Substitutions in a nanobody against a Streptomyces transcriptional regulator

The target is a winged helix-turn-helix transcriptional regulator from Streptomyces atriruber.

Target sequence: MTRSRAQDPNVCGVTAAIAVIDGKWKTALLWPLESGPCRPGEMLRLLPGLTEKVLTQALREMEADGLVHREVYDVRPLKTVYSLTDFGRDLCAALAPLSDWGHRRLDRMAEDRDESSSRTAS

Starting nanobody, numbered sequentially along the chain: QVQLQESGGGLVQAGGSLRLSCAASGRTESIAVMAWFRQTPGKEREFVAAIILPMGLPLYADSVKGRLTISRGNAKNTVSLQMNVLKPDDTAVYYCAATTKPGGEPTRYWGQGTQVTVSS

Modelled complex:
């Protein structure tokens, strides 16, 4: 994993898109945010293994990349809610066909493994 | 609304392997995350691994790096946990969990647990 691609303005569109979801948790966070506004506590409950420190850093980076919006409600205690921007929703829509392609690749790998085992047994 | 059925637990010698399986039934269309937790007596339940089903994305606790692998099973709404090079410290009750989609009332369902015992 290289961070230098995220800082190169002359990379192709695919590489630029990958750079904003680079990291273990950012792609995972797009999923609950696509369903609607989420509080940090909800995201921690939905994603086992995610810590508050890692969540805060990932959300800060996603906000800096224009993917999420942070709203602070003037109540006590202060309530913070994150939601996808229009740009963030565009990214989610762009990832859907890539995910479909990836699932087809995984299916092909499983079939090849099963057929190889069958062939050797006959 | 959702029932979880674990299988594959048992007794194994140190260095051995086990494969746990968990199948969800009932109103499974709302399930989006399936996970494994484990618990030893006197301690809180510990996260082990999860998979975000719409994305196929596996997530692991740092403590199990490289020894445990979560994957989708062959049947729908089934996940497996491959456990290799088992140590006595891996002895615990392993629980399957399923978490519903966000939006509204996210709910987590738990299985009854399956005992894994690793003897030295």
């Amino acid at each position: 994993m290289t961070r230098s691609r995220a800082q190169d303005p002359n990379v192709c569109g695919v590489t630029a898109a990958i750079a904003v979801i680079d990291g273990k948790w950012k792609t995972a966070l797009l999923w609950p945010l696509e369903s609607g506004p989420c509080r940090p506590g909800e995201m921690l409950r939905l994603l086992p293994g995610l810590t508050e420190k890692v969540l805060t850093q990932a959300l800060r980076e996603m906000e800096a990349d224009g993917l999420v919006h942070r709203e602070v409600y003037d109540v006590r205690p202060l309530k913070t809610v994150y939601s996808l921007t229009d740009f963030g929703r565009d990214l989610c829509a762009a990832l859907a066909p890539l995910s479909d392609w990836g699932h087809r690749r995984l299916d092909r790998m499983a079939e090849d493994r099963d057929e190889s085992s069958s062939r050797t047994a006959s | 609304q959702v029932q979880l059925q674990e299988s594959g637990g048992g007794l194994v010698q140190a260095g051995g392997s086990l494969r746990l399986s968990c199948a969800a039934s009932g109103r499974t269309e709302s399930i989006a995350v399936m996970a494994w937790f484990r618990q030893t007596p006197g301690k809180e339940r510990e996260f082990v691994a999860a998979i975000i089903l719409p994305m196929g994305l596996p997530l692991y606790a740092d403590s199990v790096k490289g020894r445990l692998t979560i994957s989708r099973g062959n049947a729908k709404n089934t996940v497996s946990l491959q456990m290799n090079v088992l140590k006595p410290d891996d002895t615990a009750v392993y629980y399957c969990a399923a978490t519903t989609k966000p939006g509204g009332e996210p709910t987590r369902y738990w299985g009854q647990g399956t005992q894994v015992t690793v003897s030295s």

All structures here are model-generated, and binding effects are predicted from them rather than measured.

1. What does T99V do in the binder's CDR3, where threonine only grazes target L46? Prediction: The substitution is predicted to strengthen binding and is carried forward. V99 rests against target L46 and P48. Binder V33 and A35 also meet P48 as A50 leaves it, and binder P106 reaches target R45. Trading a hydroxyl for a methyl probably suits this nonpolar patch while adding little bulk.

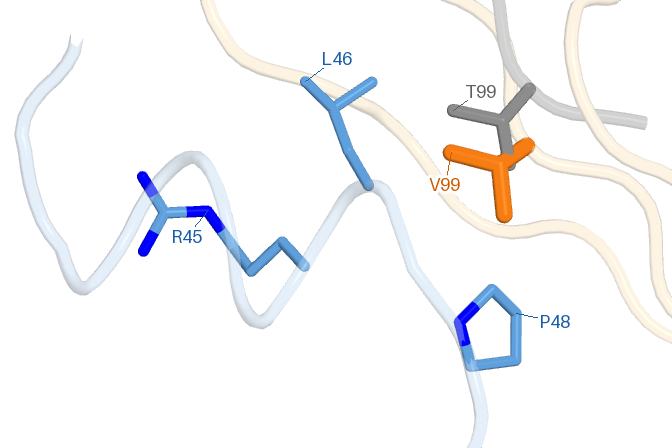
T99V is shown with target R45, L46 and P48, the old side chain in gray, the new one in orange and the target's residues in blue. These views use one predicted model apiece and draw its polar contacts as dashes; a bond that most other predictions lack is treated as absent in the text.

2. What follows from combining P54K and G56F in CDR2 with P106F and R108P in CDR3? P54 lies against target W31, G56 skims target H103 and L106, and P106 contacts target R45 and L46. R108 touches target P48 and hydrogen-bonds to the target backbone at R45. Prediction: Predicted binding is much weaker than for the best design so far. The model cannot place the mutant reliably. Added bulk or altered loop shapes could be responsible, but no single substitution can be blamed.

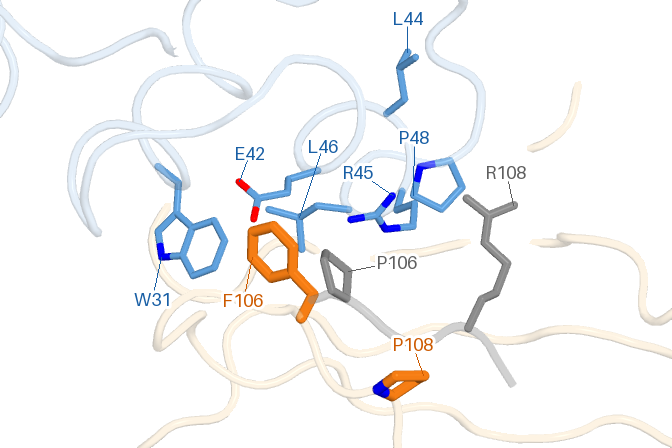
P106F and R108P appear with target W31, E42, L44, R45, L46 and P48.

3. How do P54L and R108E fare, replacing the proline against target W31 and the arginine that reaches target R45 and P48? Prediction: The pair brings a large predicted loss. Neither new residue keeps a consistent contact. Glutamate cannot donate a hydrogen bond to the backbone as arginine does, and leucine may fit poorly beside W31, though their effects cannot be separated.

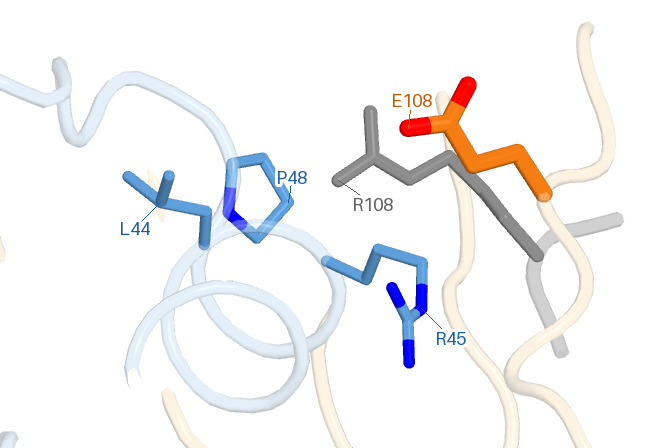
R108E is drawn with target L44, R45 and P48.

4. What about G104S with R108N, both in CDR3? G104 has no lasting contact with the target, while R108 engages target R45 and P48. Prediction: Predicted binding is about the same, and the T99V design remains the best so far. Neither new residue holds on to the target, and binder E105 and P106 lose their contacts. However, binder V99 meets target R45, T100 forms a backbone hydrogen bond with it, and P102 meets target L46. These gains may offset the losses, which suggests that R108 is replaceable.

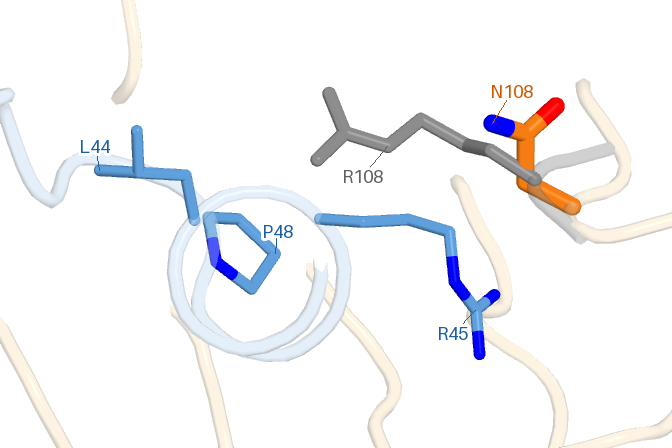
R108N is shown alongside target L44, R45 and P48.

5. What is the effect of L59G, at a CDR2 leucine that lies against target K24 and W25? Prediction: The mutant is far less likely to bind, by the model. No dependable binding arrangement emerges. Glycine probably leaves the tryptophan ring and the lysine's hydrocarbon stem uncovered, and it may also loosen the binder's backbone.

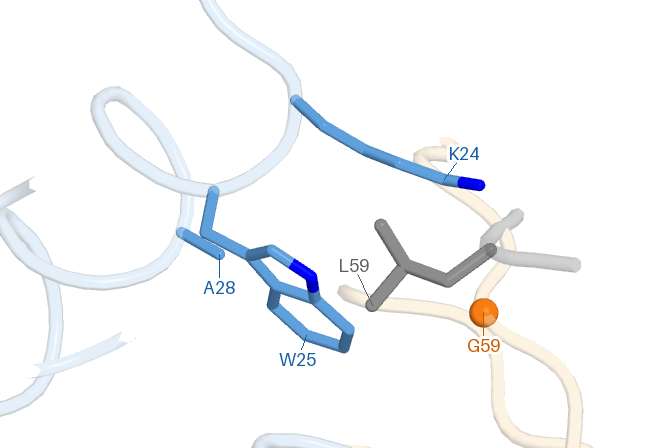
L59G appears with target K24, W25 and A28.

6. How does the binder respond to V33Y in CDR1 and E105W in CDR3? V33 touches target W31 and P48, and E105 forms a salt bridge with target R45. Prediction: Together they are predicted to diminish binding sharply. The model finds no convincing complex. Tyrosine may be too large for the space between W31 and P48, although the tryptophan could contribute too.

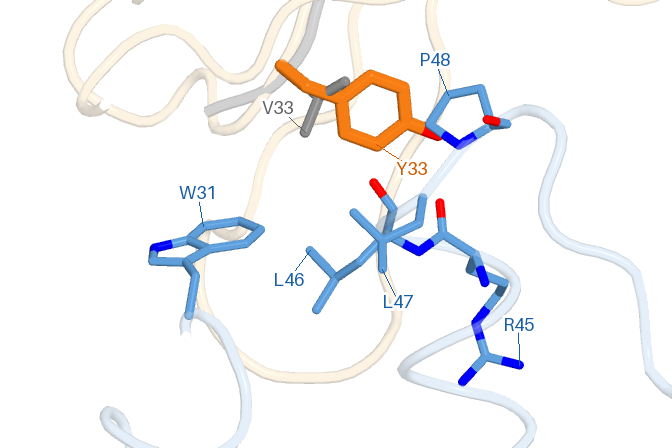
V33Y, laid onto the earlier design's pose, is shown with target W31, R45, L46, L47 and P48.

7. What happens with L57E in CDR2, where leucine covers target T27 and A28? Prediction: A large predicted loss follows. The mutant's position on the target is uncertain. These small helical residues offer no positive charge, so burying a carboxylate against them would probably cost hydration with little in return.

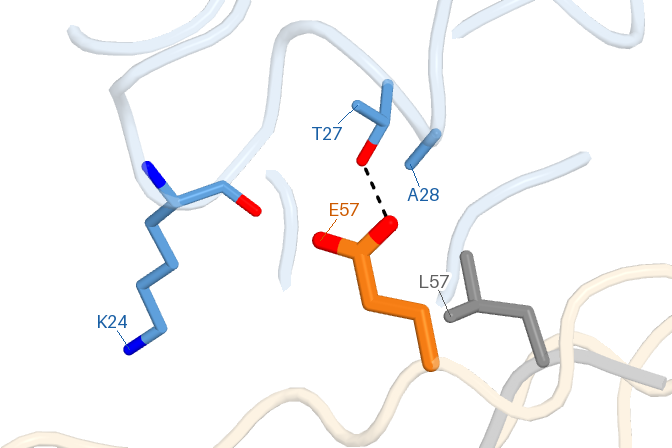
L57E is drawn with target K24, T27 and A28.

8. What comes of M55W and L59R in CDR2, together with G104T and R108Q in CDR3? M55 touches target T27 and W31 and has a backbone hydrogen bond with target H103. L59 covers target K24 and W25, G104 has no regular partner, and R108 meets target R45 and P48. Prediction: Predicted binding is far weaker. With no reliable placement, the contacts cannot explain why. Tryptophan may crowd the helix, and arginine would put a positive charge near target K24.

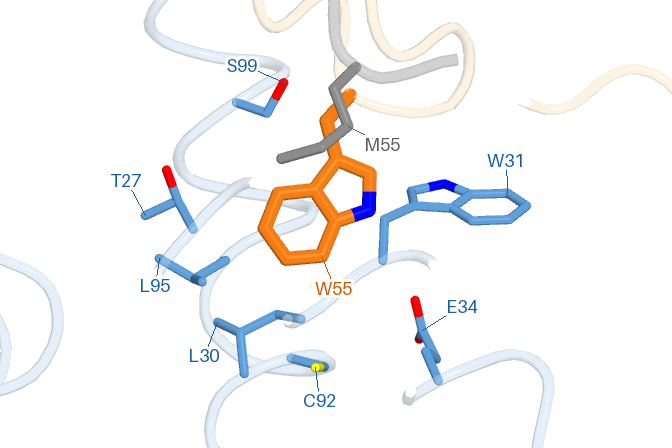
M55W appears with target T27, L30, W31, E34, C92, L95 and S99.

9. What if V99E replaces the CDR3 valine resting on target L46 and P48? Prediction: This substitution is predicted to weaken binding greatly. The model settles on no clear complex. As valine also outperforms threonine here, the likely reason is that this nonpolar patch accommodates polar groups poorly, especially charged ones.

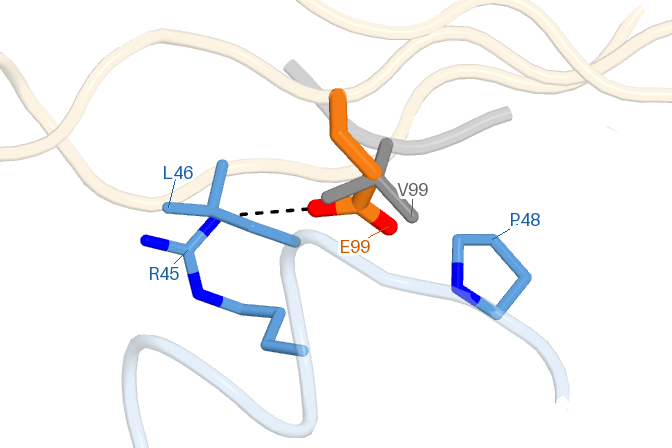
V99E is shown with target R45, L46 and P48.

10. Where do G56S in CDR2 and E105H in CDR3 lead? G56 lightly brushes target H103 and L106, and E105 pairs with target R45. Prediction: By the model, this mutant is much less likely to bind. It has no well-defined bound position. The CDR2 turn may need glycine's small size or backbone freedom, and histidine gives up the salt bridge, but neither substitution is tested alone.

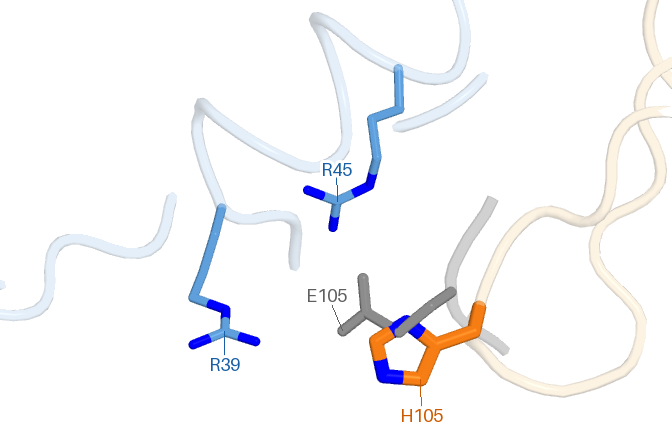
E105H is drawn with target R39 and R45.

11. What does I52V do in CDR2, where isoleucine sits among target A28, W31 and L47? Prediction: The predicted loss is large. The model can no longer seat the binder with confidence. Valine is just one carbon smaller, which suggests that isoleucine's full reach is needed to fill this hydrophobic space.

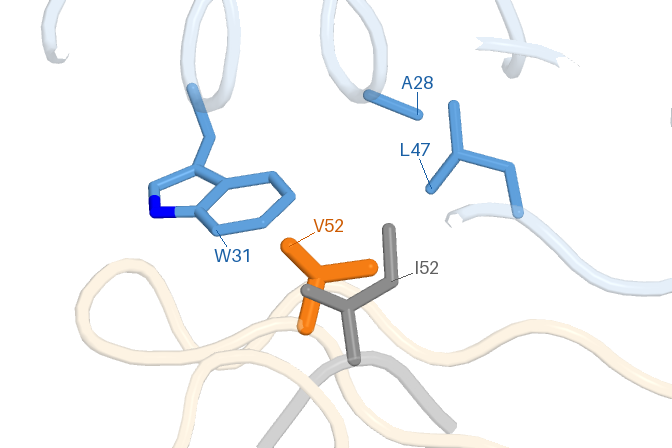
I52V appears with target A28, W31 and L47.

12. How do A35I in CDR1 and V99W in CDR3 perform? Both original residues touch target P48, and V99 also touches target L46. Prediction: They are predicted to diminish binding severely. No trustworthy complex results. Both add bulk around the same target proline, so crowding is plausible, whether from one or both.

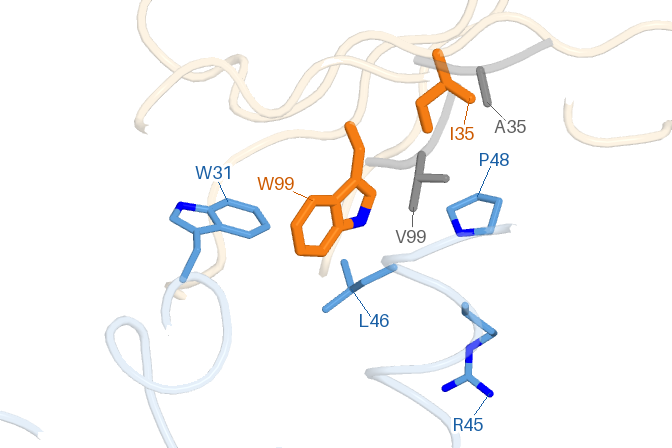
V99W and A35I are shown with target W31, R45, L46 and P48.

13. What results from P54S in CDR2 and P106I in CDR3? P54 leans on target W31, and P106 on target R45 and L46. Prediction: Predicted binding is stronger, and both substitutions join T99V in the best design so far. S54 only grazes target W31, while I106 keeps the proline's partners and adds target E42. Binder P102 gains contact with target W31 and L46, though M55 leaves target T27 and E105 loses its salt bridge. Isoleucine's wider coverage of the helix may help, as may the freer backbone at either site, so the credit cannot be assigned.

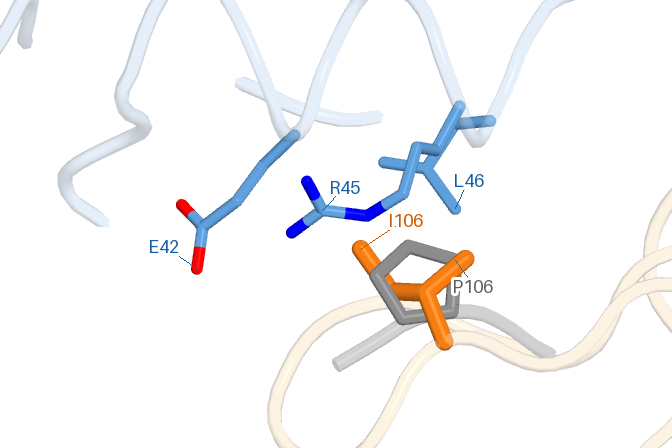
P106I is drawn with target E42, R45 and L46.

14. What do M55K and L57M in CDR2 do alongside P102E and R108M in CDR3? In the best design so far, M55 touches target W31, L57 covers target T27 and A28, P102 meets target W31 and L46, and R108 hydrogen-bonds to the backbone of target R45. Prediction: The set is predicted to boost binding, and all four are carried forward. K55 stays against target W31 and adds a salt bridge to target E34, while M57 keeps the leucine's partners. M108 settles on target P48. E102 makes no lasting contact, but neighbouring K101 now reaches target L46. Lysine plausibly suits its site by offering a hydrocarbon stem to the ring and a charged tip to the acid, though its contribution is not isolated.

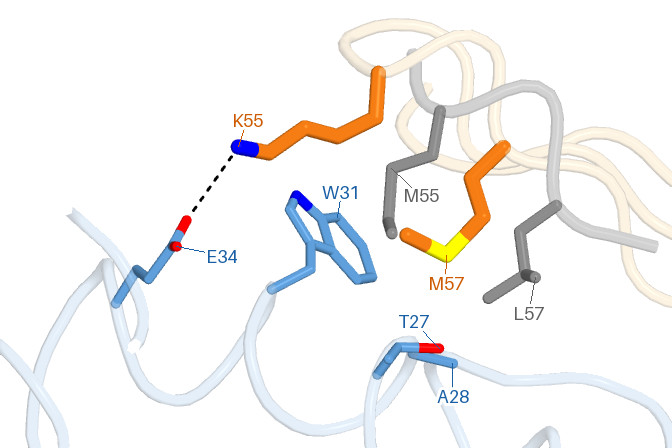
M55K and L57M appear with target T27, A28, W31 and E34.

15. What is the effect of S54D in CDR2 with V99S in CDR3? S54 now hydrogen-bonds to target W31, and V99 still rests on target L46 and P48. Prediction: Predicted binding is much weaker, and neither substitution is kept. D54 makes only glancing contact with target W31 and H103. S99 hydrogen-bonds to the backbone of target R45 in place of valine's nonpolar contacts. That bond probably cannot repay what is lost at the two sites.

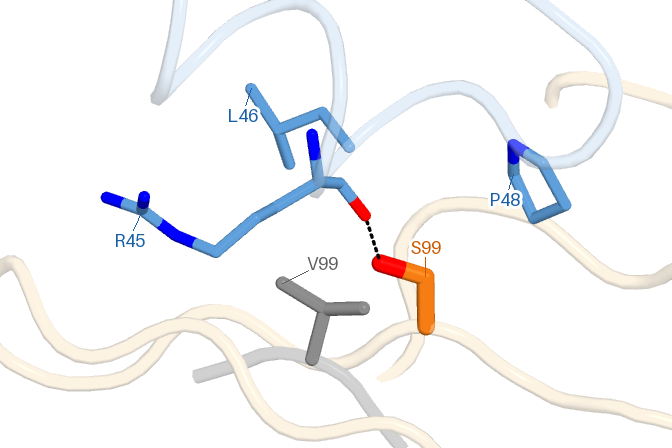
V99S is shown with target R45, L46 and P48.

Which design is best overall? It is mutant 14, which carries P54S, M55K, L57M, T99V, P102E, P106I and R108M. Its predicted binding is much stronger than the starting nanobody's, and the model has moderate confidence in its interface.

Final sequence: QVQLQESGGGLVQAGGSLRLSCAASGRTESIAVMAWFRQTPGKEREFVAAIILSKGMPLYADSVKGRLTISRGNAKNTVSLQMNVLKPDDTAVYYCAAVTKEGGEITMYWGQGTQVTVSS

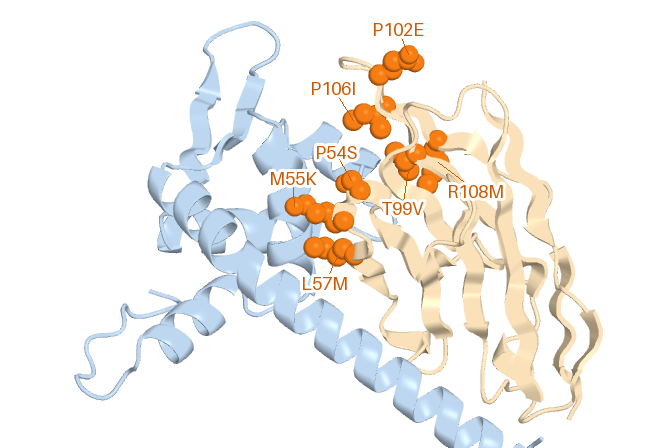
The whole final complex is shown with the target in pale blue, the binder in pale orange and the side chains that differ from the start as orange spheres.

What does this target want from a binder? The predictions favor closely fitted nonpolar cover over two neighbouring target surfaces: the helical stretch bearing W25, A28 and W31, and the segment from L46 to P48. Single substitutions give the clearest evidence, favoring isoleucine at binder position 52, leucine at 59, valine at 99 and a nonpolar side chain at 57, where both leucine and methionine appear to fit. Binder V33, A35, F37, F47 and M108 gather around target P48.

Around this core, the predictions favor serine at binder position 54 beside target W31, lysine at 55 within reach of target E34, and isoleucine at 106 along target E42, R45 and L46, although each is supported only in combination. Binder Y60 and D62 add polar links to target K24, while the contacts of binder E105 and R108 appear dispensable. The changes to avoid, by the model, are shortening the side chain at 52 or 59 and placing an acid at 57 or 99. Less certainly, the same goes for bulky residues at 33, 35 or 99 and for replacing G56.